The starting design is a 124-residue nanobody (VHH) set against an FHA domain-containing protein from Pseudomonadota, which it meets mostly through the target's loops. Every structure and outcome here comes from computational prediction, and no binding has been measured.

Target sequence: MASLSQLVDSVVVTTFEVDKPEVRVGRRADNDIRIDEISVSGHHALIECVANAYLEGTVDYYITDRSSTNGTFVNDLRISDRQRLNSGDRVRIGWNEFRFVDEDESAMEKTAYILD

Starting nanobody: QVQLQESGGGLVQAGGSLRLSCTVSGRTSSRYAIGWFRQAAGKGREFVAAMSWDTGRTYHTDSVKGRFTISKDSAKNTMYLQMNSLKPEDTAVYYCAHISEGDDSEDDNPEYNWGQGTQVTVSS

Folding the sequences together gives this model.
């Protein structure tokens, strides 16, 4: 299971589950994760869950910016292409900060597979 | 329609402080924010800090948290950016911006009105 926890002043205020193959993020009500804050584009970002071809029973997570005005950032770097999310990554959508957690990846101790 | 007047830039030594001001005039929407952005030479414009005008909620990029404070004086329609513990890396043209949401439509994005910019130079 994966989640996106919103941070305000470094304190978790809301946690959203990432529990669909595609999770839409934006200001408009038709998103799966709605962030009703002025810096967020109506359809801002997309999170995808993709079955891992090499590790059976695992899911990789990716985020894409949907041509947002204020951008989508992973670990303080503005993304321009599909970006893999790792557990513990900081995600910023407009001015809103989140921490991404993938509980399956976190439970897999030091076994990490880096794919680029 | 919305006009922004920035002031307060200048030259300061590392570790020093400056306060930027942004005065807002003209007609604005019912929900908006005033934000500060900066652009270093040869780089893109980056978000620094913002405040939602009606709620007072503030936002800061990680590199300025704890050093920069955004505040307002509603009677003067003025937003302030207090910059402390300045570093050479903070050297940039600082722009204030009025940010509003578009109409209630599926494709609306935040709408920007920019100030003229004010130079901040931090010497080592």
């Amino acid at each position: 299971m994966a989640s996106l926890s919103q941070l305000v002043d470094s304190v978790v205020v809301t946690t959203f589950e990432v529990d669909k193959p595609e999770v839409r993020v934006g200001r408009r009500a038709d998103n799966d994760i709605r962030i009703d804050e002025i810096s967020v584009s109506g359809h801002h970002a997309l999170i995808e869950c993709v079955a891992n071809a090499y590790l059976e029973g695992t899911v990789d997570y990716y985020i894409t910016d949907r041509s947002s005005t204020n951008g989508t950032f992973v670990n303080d770097l503005r993304i321009s292409d599909r970006q893999r999310l790792n557990s513990g990554d900081r995600v910023r959508i407009g001015w809103n900060e989140f921490r991404f957690v993938d509980e399956d990846e976190s439970a897999m101790e030091k076994t990490a597979y880096i794919l680029d | 329609q919305v006009q922004l007047q920035e002031s307060g830039g200048g030259l300061v030594q590392a570790g020093g402080s400056l306060r930027l001001s942004c005065t807002v005039s003209g007609r604005t929407s019912s929900r908006y924010a005033i934000g500060w952005f900066r652009q270093a030479a040869g780089k893109g414009r980056e978000f620094v800090a913002a405040m939602s005008w009606d709620t007072g909620r503030t936002y800061h990029t990680d590199s300025v948290k704890g050093r920069f404070t955004i505040s307002k004086d509603s009677a003067k329609n003025t937003m302030y950016l207090q910059m402390n513990s300045l570093k050479p890396e903070d050297t940039a043209v600082y722009y204030c911006a009025h940010i509003s949401e578009g109409d209630d439509s599926e494709d609306d994005n935040p709408e920007y009105n920019w100030g003229q910019g004010t130079q901040v130079t931090v010497s080592s």

Residues are numbered sequentially along each chain, without an antibody numbering scheme. The binder's Ala33, Phe47, Ala50, Tyr59 and Ile99 surround target Trp95, and Arg31 in CDR1 pairs with target Asp36. CDR3 forms salt bridges with target Arg27 and Arg28 and runs along the target loops carrying Ser41 and Thr69. Each mutant is built from, and compared with, the best design so far, called the reference. All mutations are in the binder.

Ile99 in CDR3 rests against target Trp95. What does Ile99Val do?

Prediction: Computed binding goes up, and this mutant becomes the reference. Valine keeps the tryptophan contact with one carbon fewer. The contacts show no obvious cause, though the shorter side chain may fit more easily.

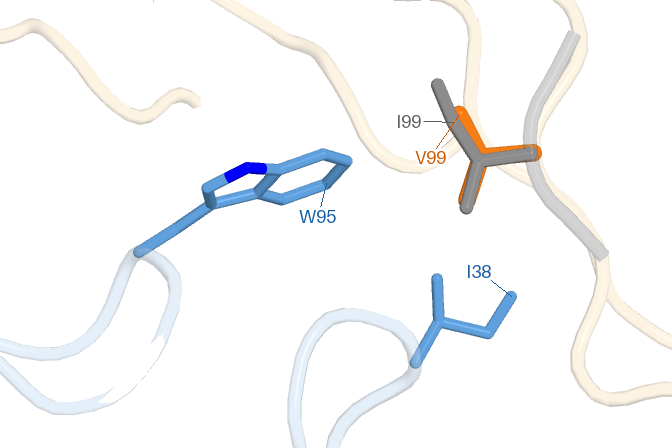
Ile99Val near target Ile38 and Trp95, with the old side chain gray, the new one orange and target residues blue. Only one of the repeated predictions is pictured each time, with dashes for its possible hydrogen bonds; some don't hold up in repeat predictions, and the text doesn't count them.

Glu101 in CDR3 forms a salt bridge with target Arg27 and lies against target Ile38. How does Glu101Asp fare?

Prediction: It ranks about level, so the reference stands. The shorter acid only grazes both residues, suggesting that this salt bridge contributes little.

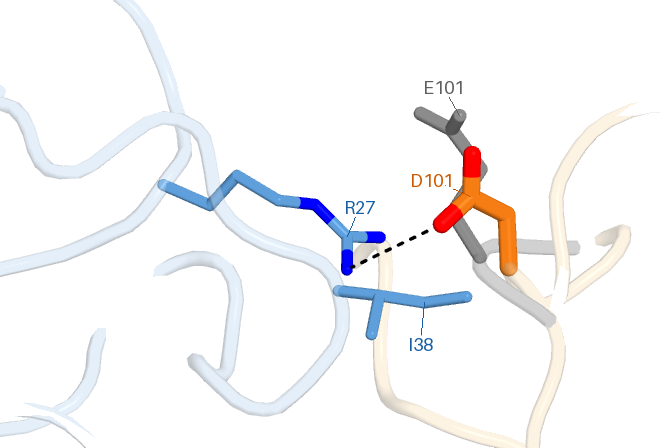
Glu101Asp with target Arg27 and Ile38.

Asp54 in CDR2 has no lasting target contact, while Ser105 in CDR3 hydrogen-bonds through its backbone to target Arg28. What follows from Asp54Asn with Ser105Glu?

Prediction: The pair is predicted to be tolerated, without gain, and is not kept. Neither new residue engages the target, so the lost backbone bond seems dispensable.

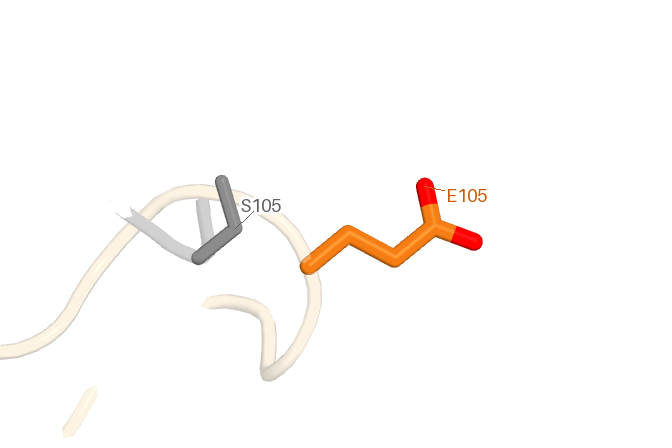
Ser105Glu, with no target residue near enough to draw.

Asn109 in CDR3 hydrogen-bonds to target Ser41. What happens with Asn109Glu?

Prediction: Predicted affinity increases, and the mutation joins the reference. Glutamate keeps the bond to Ser41 and also reaches the side chain and backbone of target Thr69, while the binder's Asp108 gains a salt bridge to target Arg27. A longer hydrogen-bond acceptor probably helps by linking the Ser41 and Thr69 loops.

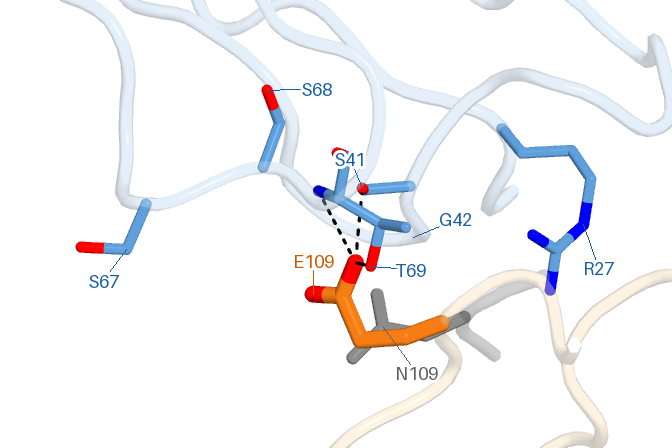
Asn109Glu among target residues including Ser41 and Thr69.

Ala33 in CDR1 sits against target Trp95. How does Ala33Gln compare?

Prediction: This mutant ranks worse and is dropped, even though glutamine hydrogen-bonds to target Glu37 and Trp95 and touches target Ile38. The new bonds may not repay the cost of fitting a larger, polar group beside the tryptophan.

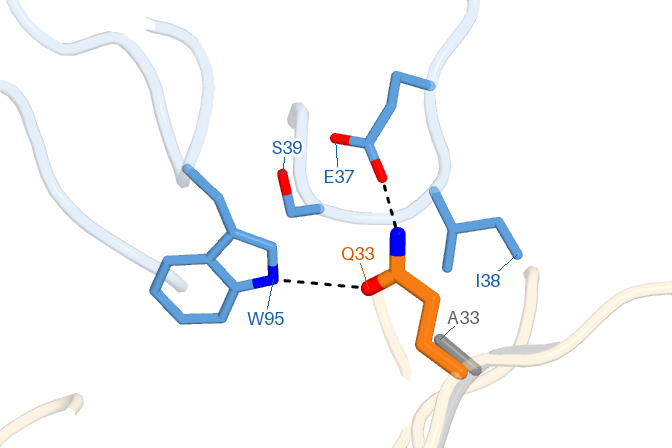
Ala33Gln with target Glu37, Ile38, Ser39 and Trp95.

Asp107 in CDR3 makes no stable contact with the target. What is the effect of Asp107Ser?

Prediction: Computed binding hardly moves, and the reference is unchanged. Serine also stays clear of the target. Next door, the binder's Asp108 trades its salt bridge with target Arg27 for a backbone hydrogen bond, with no apparent net benefit.

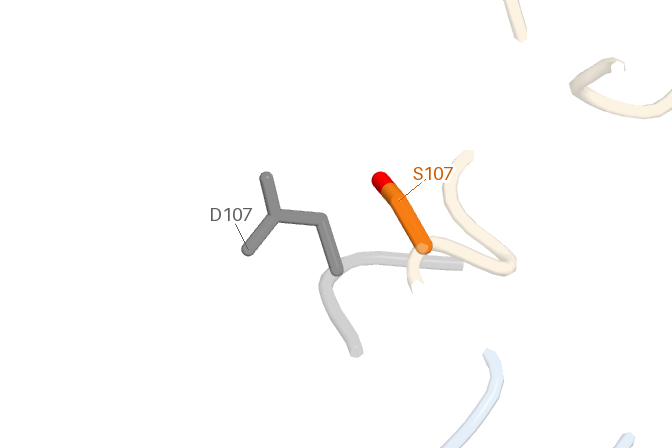
Asp107Ser, with no target residue within drawing range.

In the current reference, Glu101 lies near another negative charge, target Asp36. What does Glu101Asp do in this setting?

Prediction: It ranks about the same and is not adopted. Aspartate settles against target Ile38, and the binder's Asp103 gains a salt bridge to target Arg27, but the binder's Asp104 loses a backbone bond to target Arg28. These shifts may cancel.

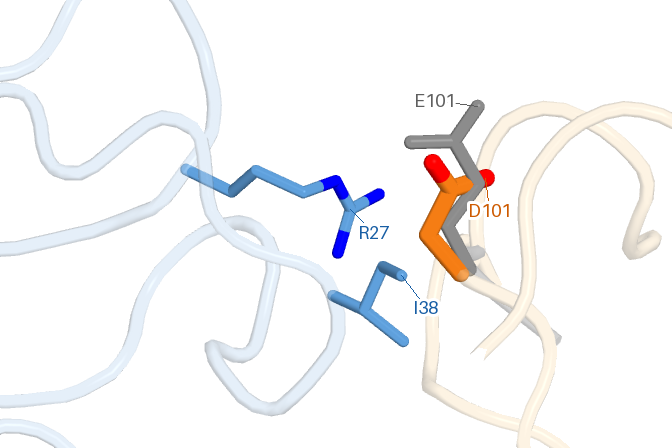
Glu101Asp beside target Arg27 and Ile38.

With Glu101 still near target Asp36 and Asp107 still free of the target, what comes of combining Glu101Asp and Asp107Ser?

Prediction: Together they are predicted to boost binding, and both enter the reference. Asp101 lies against target Arg27 and Ile38, with a backbone hydrogen bond to the arginine, and the Ser107 backbone bonds to target Arg28. The binder's Asp104 and Asp108 give up some arginine contacts. Since neither mutation helps alone, the gain probably reflects a loop arrangement that needs both.

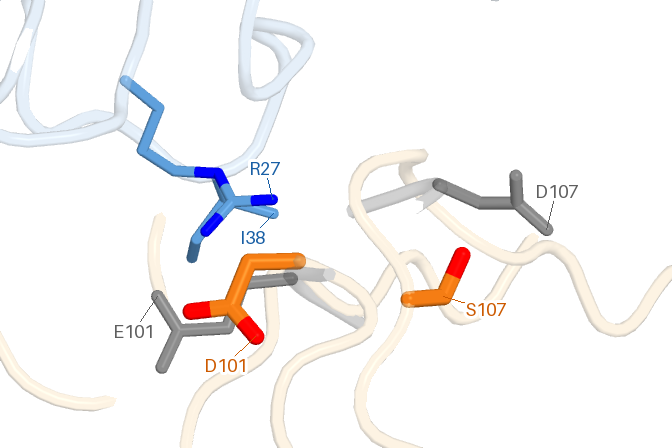
Glu101Asp and Asp107Ser, shown with target Arg27 and Ile38.

In CDR2, Ala50 meets target Trp95, and Arg57 brushes target Gln6, Val8 and Asn96. How do Ala50Asn and Arg57Thr fare together?

Prediction: Predicted affinity decreases sharply, and both are discarded. Asn50 still meets the tryptophan, Thr57 loses touch with the target, and the binder's Tyr59 shifts from target Glu37 to Glu97. A polar amide may suit the tryptophan's surroundings poorly, but the two mutations' effects cannot be separated.

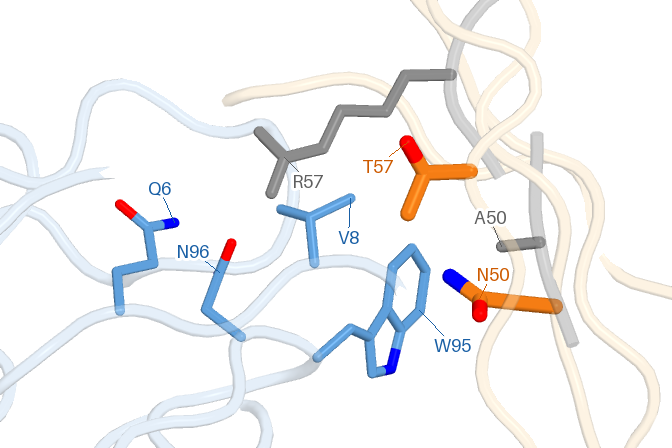
Ala50Asn and Arg57Thr with target Gln6, Val8, Trp95 and Asn96.

Ser100 in CDR3 skims target Ile38, and Asp101 contacts target Arg27 and Ile38. What about Ser100Ile with Asp101Tyr?

Prediction: The mutant ranks far worse and is set aside. Ile100 remains marginal to the interface. Tyr101 spreads over target Arg27, Glu37 and Ile38 but lacks the backbone hydrogen bond, and the binder's Arg31 loses contact with Ile38. Added bulk at either position could be crowding this corner.

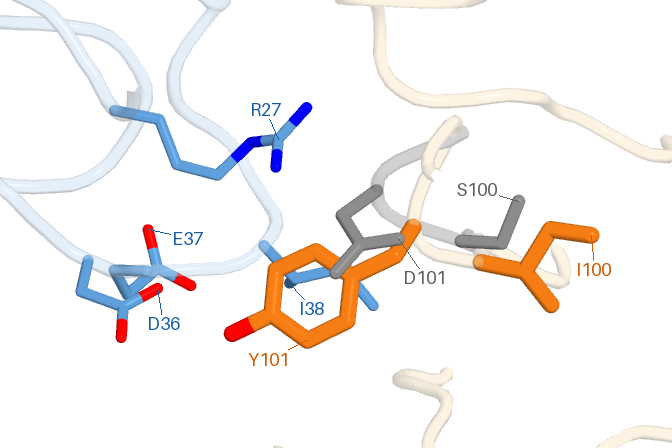
Ser100Ile and Asp101Tyr with target Arg27, Asp36, Glu37 and Ile38.

Tyr112 in CDR3 lies against target Thr69 and Asn70 and hydrogen-bonds to the latter. What does Tyr112Phe change?

Prediction: Computed binding holds steady, so the reference keeps tyrosine. Phenylalanine retains only the Thr69 contact, implying that the hydroxyl and its bond to Asn70 add little.

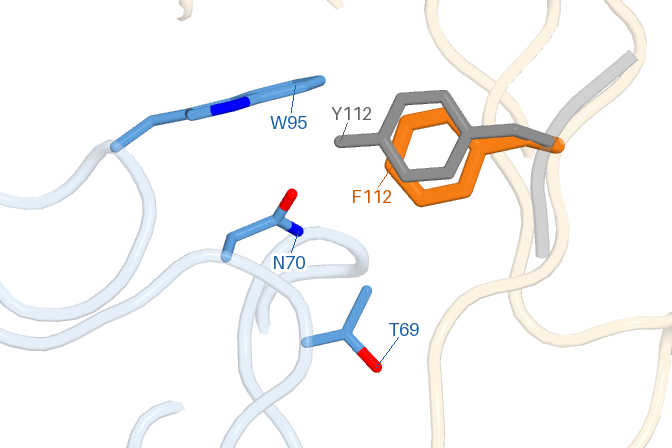
Tyr112Phe with target Thr69, Asn70 and Trp95.

Ser52 in CDR2 lightly touches target Ile38, and Tyr112 still meets target Thr69 and Asn70. How does Ser52Asp with Tyr112Ile compare?

Prediction: The pair is predicted to be advantageous and is carried forward. Asp52 remains peripheral, and Ile112 keeps the Thr69 contact. The binder's Arg31 gains a hydrogen bond to the backbone of target Asp36 and no longer sits close to positively charged target Arg27. That adjustment may explain the gain, but neither mutation can be credited alone.

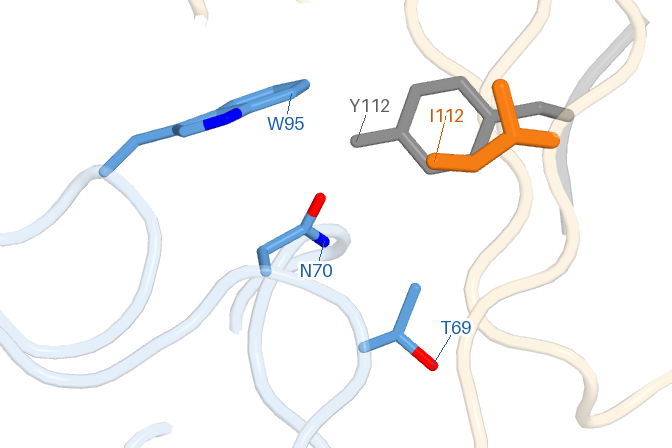
Tyr112Ile with target Thr69, Asn70 and Trp95.

Tyr59 in CDR2 rests on target Glu37 and Trp95. What is the effect of Tyr59Lys?

Prediction: Computed binding goes down steeply, and tyrosine stays. Lysine hydrogen-bonds to target Asn96 and the backbone of Trp95, but the ring's contacts vanish and the binder shifts. Polar bonds appear to be a poor substitute for a broad aromatic surface here.

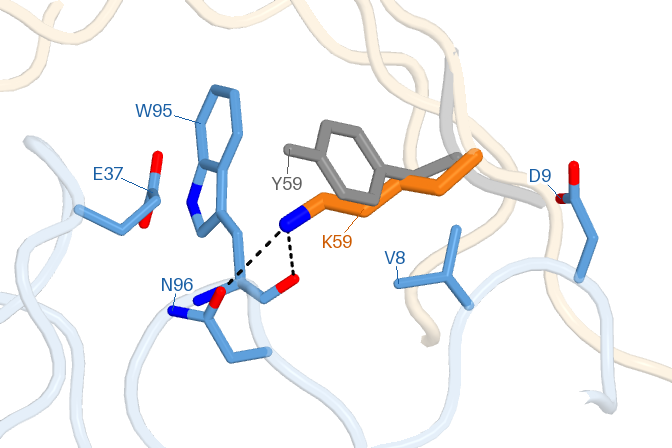
Tyr59Lys near target Glu37, Trp95 and Asn96, with the old binder overlaid on the new pose.

Asp101 contacts target Arg27 and Ile38. Pro110 in CDR3 nestles against target Ser39, Val40, Ser41 and Thr69, with a backbone hydrogen bond to Thr69. What follows from Asp101Gly with Pro110Phe?

Prediction: The combination is predicted to be highly damaging and is not kept. Gly101 retains only a faint touch on Ile38. Phe110 reaches Ile38 too, but loses Val40 and the bond to Thr69. Adding glycine and removing proline could each loosen the loop, so the cause is not isolated.

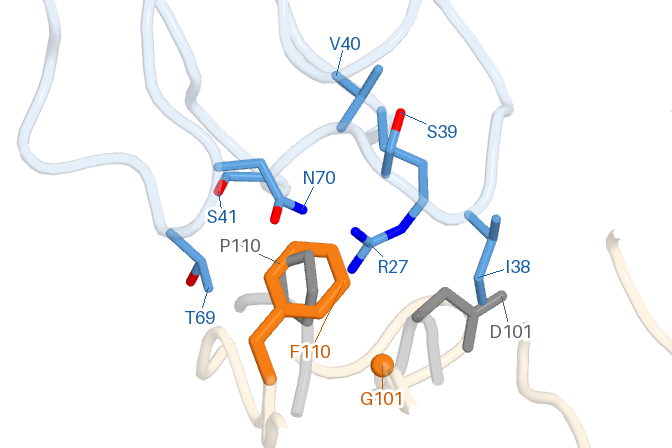
Asp101Gly and Pro110Phe with target residues including Arg27, Ile38, Val40 and Thr69.

Arg31 holds target Asp36 by a salt bridge and a hydrogen bond and touches target Ile38, while the Ser107 backbone bonds to target Arg28. How do Arg31Asn and Ser107Glu fare?

Prediction: Predicted affinity decreases greatly, leaving the reference in place. Asn31 no longer engages Asp36, and Glu107 only grazes target Arg28 and Gly42. Losing the charge pair is a plausible cause, although the mutation at 107 may share responsibility.

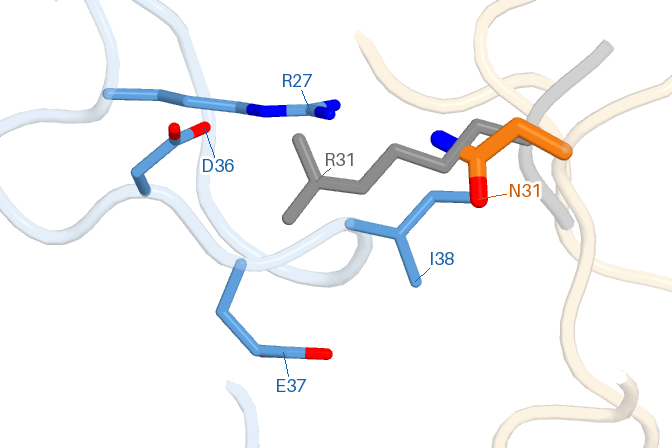
Arg31Asn with target Arg27, Asp36, Glu37 and Ile38.

Val99 touches target Ile38 and Trp95, and Asp103 in CDR3 forms salt bridges with target Arg27 and Arg28. What do Val99Leu and Asp103Tyr do together?

Prediction: They are predicted to diminish binding, and neither is retained. Leu99 keeps Trp95 but loses Ile38, and Tyr103 makes no lasting contact. Either a poorer fit at 99 or the missing salt bridges could account for the decline.

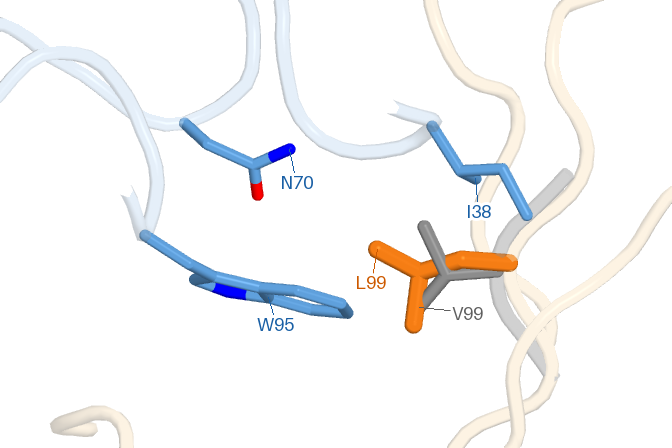
Val99Leu with target Ile38, Asn70 and Trp95.

The reference still has Tyr59 against target Glu37 and Trp95. How does Tyr59Arg compare?

Prediction: It ranks worse and is left behind, though the drop is smaller than with lysine. Arginine touches Glu37 and forms a salt bridge with it, which may soften the loss. Like lysine, it trades close contact with Trp95 for a hydrogen bond to that residue's backbone, again suggesting that the aromatic ring matters.

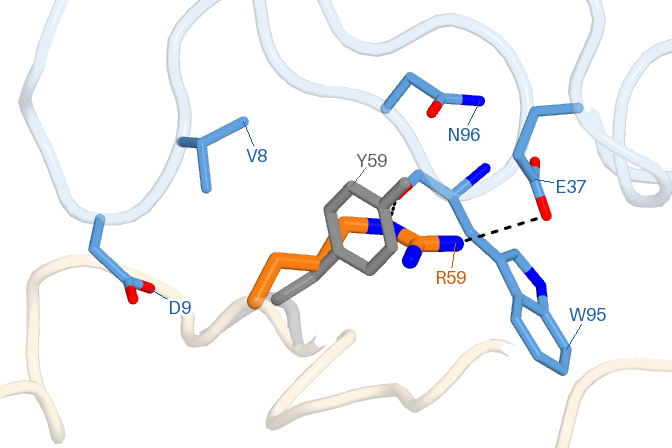
Tyr59Arg near target Glu37, Trp95 and Asn96, with the old binder superimposed on the new pose.

Asp101 lies against target Arg27 and Ile38 and bonds to the arginine through its backbone. What happens with Asp101Ser?

Prediction: Serine is predicted to be tolerated but offers no gain, so aspartate stays. Ser101 only brushes both residues, while the binder's Asp108 picks up a salt bridge to Arg27. Neighboring acids may compensate, making a charge at 101 unnecessary.

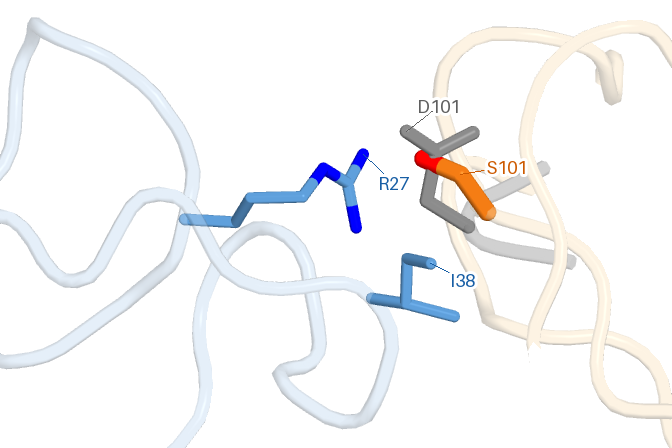
Asp101Ser with target Arg27 and Ile38.

Pro110 fits against target Ser39, Val40, Ser41 and Thr69. What does Pro110His do?

Prediction: Computed binding goes down by a wide margin, and proline is retained. Histidine hydrogen-bonds to the backbone of target Ile38 but loses the Ser39 contact and the backbone bond to Thr69. Farther off, the binder's Val99 loses target Ile38. Proline's compact, rigid ring probably positions the loop, which would also fit the result for the mutant containing Phe110.

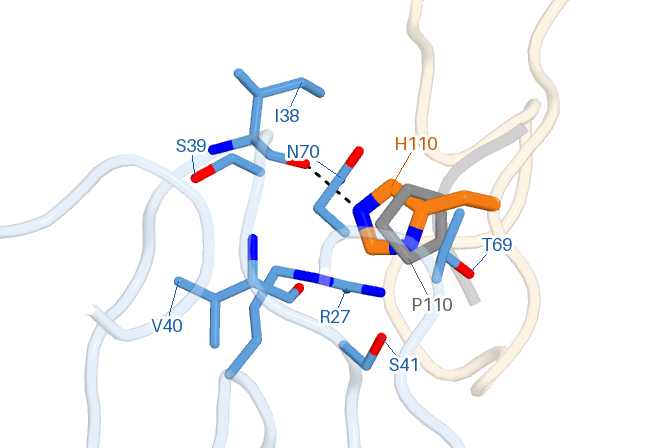
Pro110His with target residues including Ile38, Ser39, Val40, Ser41 and Thr69.

The best design overall carries Ser52Asp, Ile99Val, Glu101Asp, Asp107Ser, Asn109Glu and Tyr112Ile. It ranks far better than the starting nanobody, and its interface is predicted with confidence.

Final nanobody: QVQLQESGGGLVQAGGSLRLSCTVSGRTSSRYAIGWFRQAAGKGREFVAAMDWDTGRTYHTDSVKGRFTISKDSAKNTMYLQMNSLKPEDTAVYYCAHVSDGDDSESDEPEINWGQGTQVTVSS

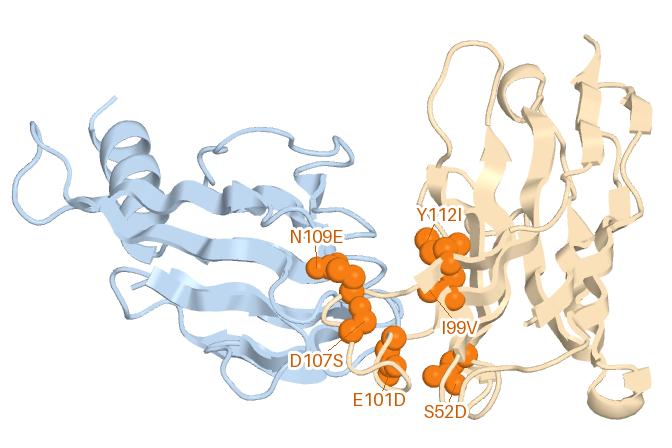
The final complex, with the target pale blue, the binder pale orange and side chains that differ from the start as orange spheres.

Around target Trp95 and Ile38, the predictions favor a close, largely nonpolar fit: the binder's Phe47 and Tyr59, with small side chains at Ala33, Ala50 and Val99. Along the target's Ser41 and Thr69 loops, they favor proline at binder position 110 and glutamate at 109. Position 112 touches Thr69 and appears to need neither a hydroxyl nor a ring.

The favored designs also pair the binder's Arg31 with target Asp36, and its Asp103 and Asp108 with the patch formed by target Arg27 and Arg28, although Arg31 and Asp103 are replaced only in double mutants. Asp101 and Ser107 help as a pair, after which serine serves about as well at 101.

The predictions argue against glutamine at binder position 33, a positive side chain in place of Tyr59 and a larger ring in place of Pro110. With less certainty, they also disfavor a polar group at 50 and added bulk at 100 and 101. New hydrogen bonds do not appear to compensate for disturbing the fit around target Trp95 or the binder's Pro110.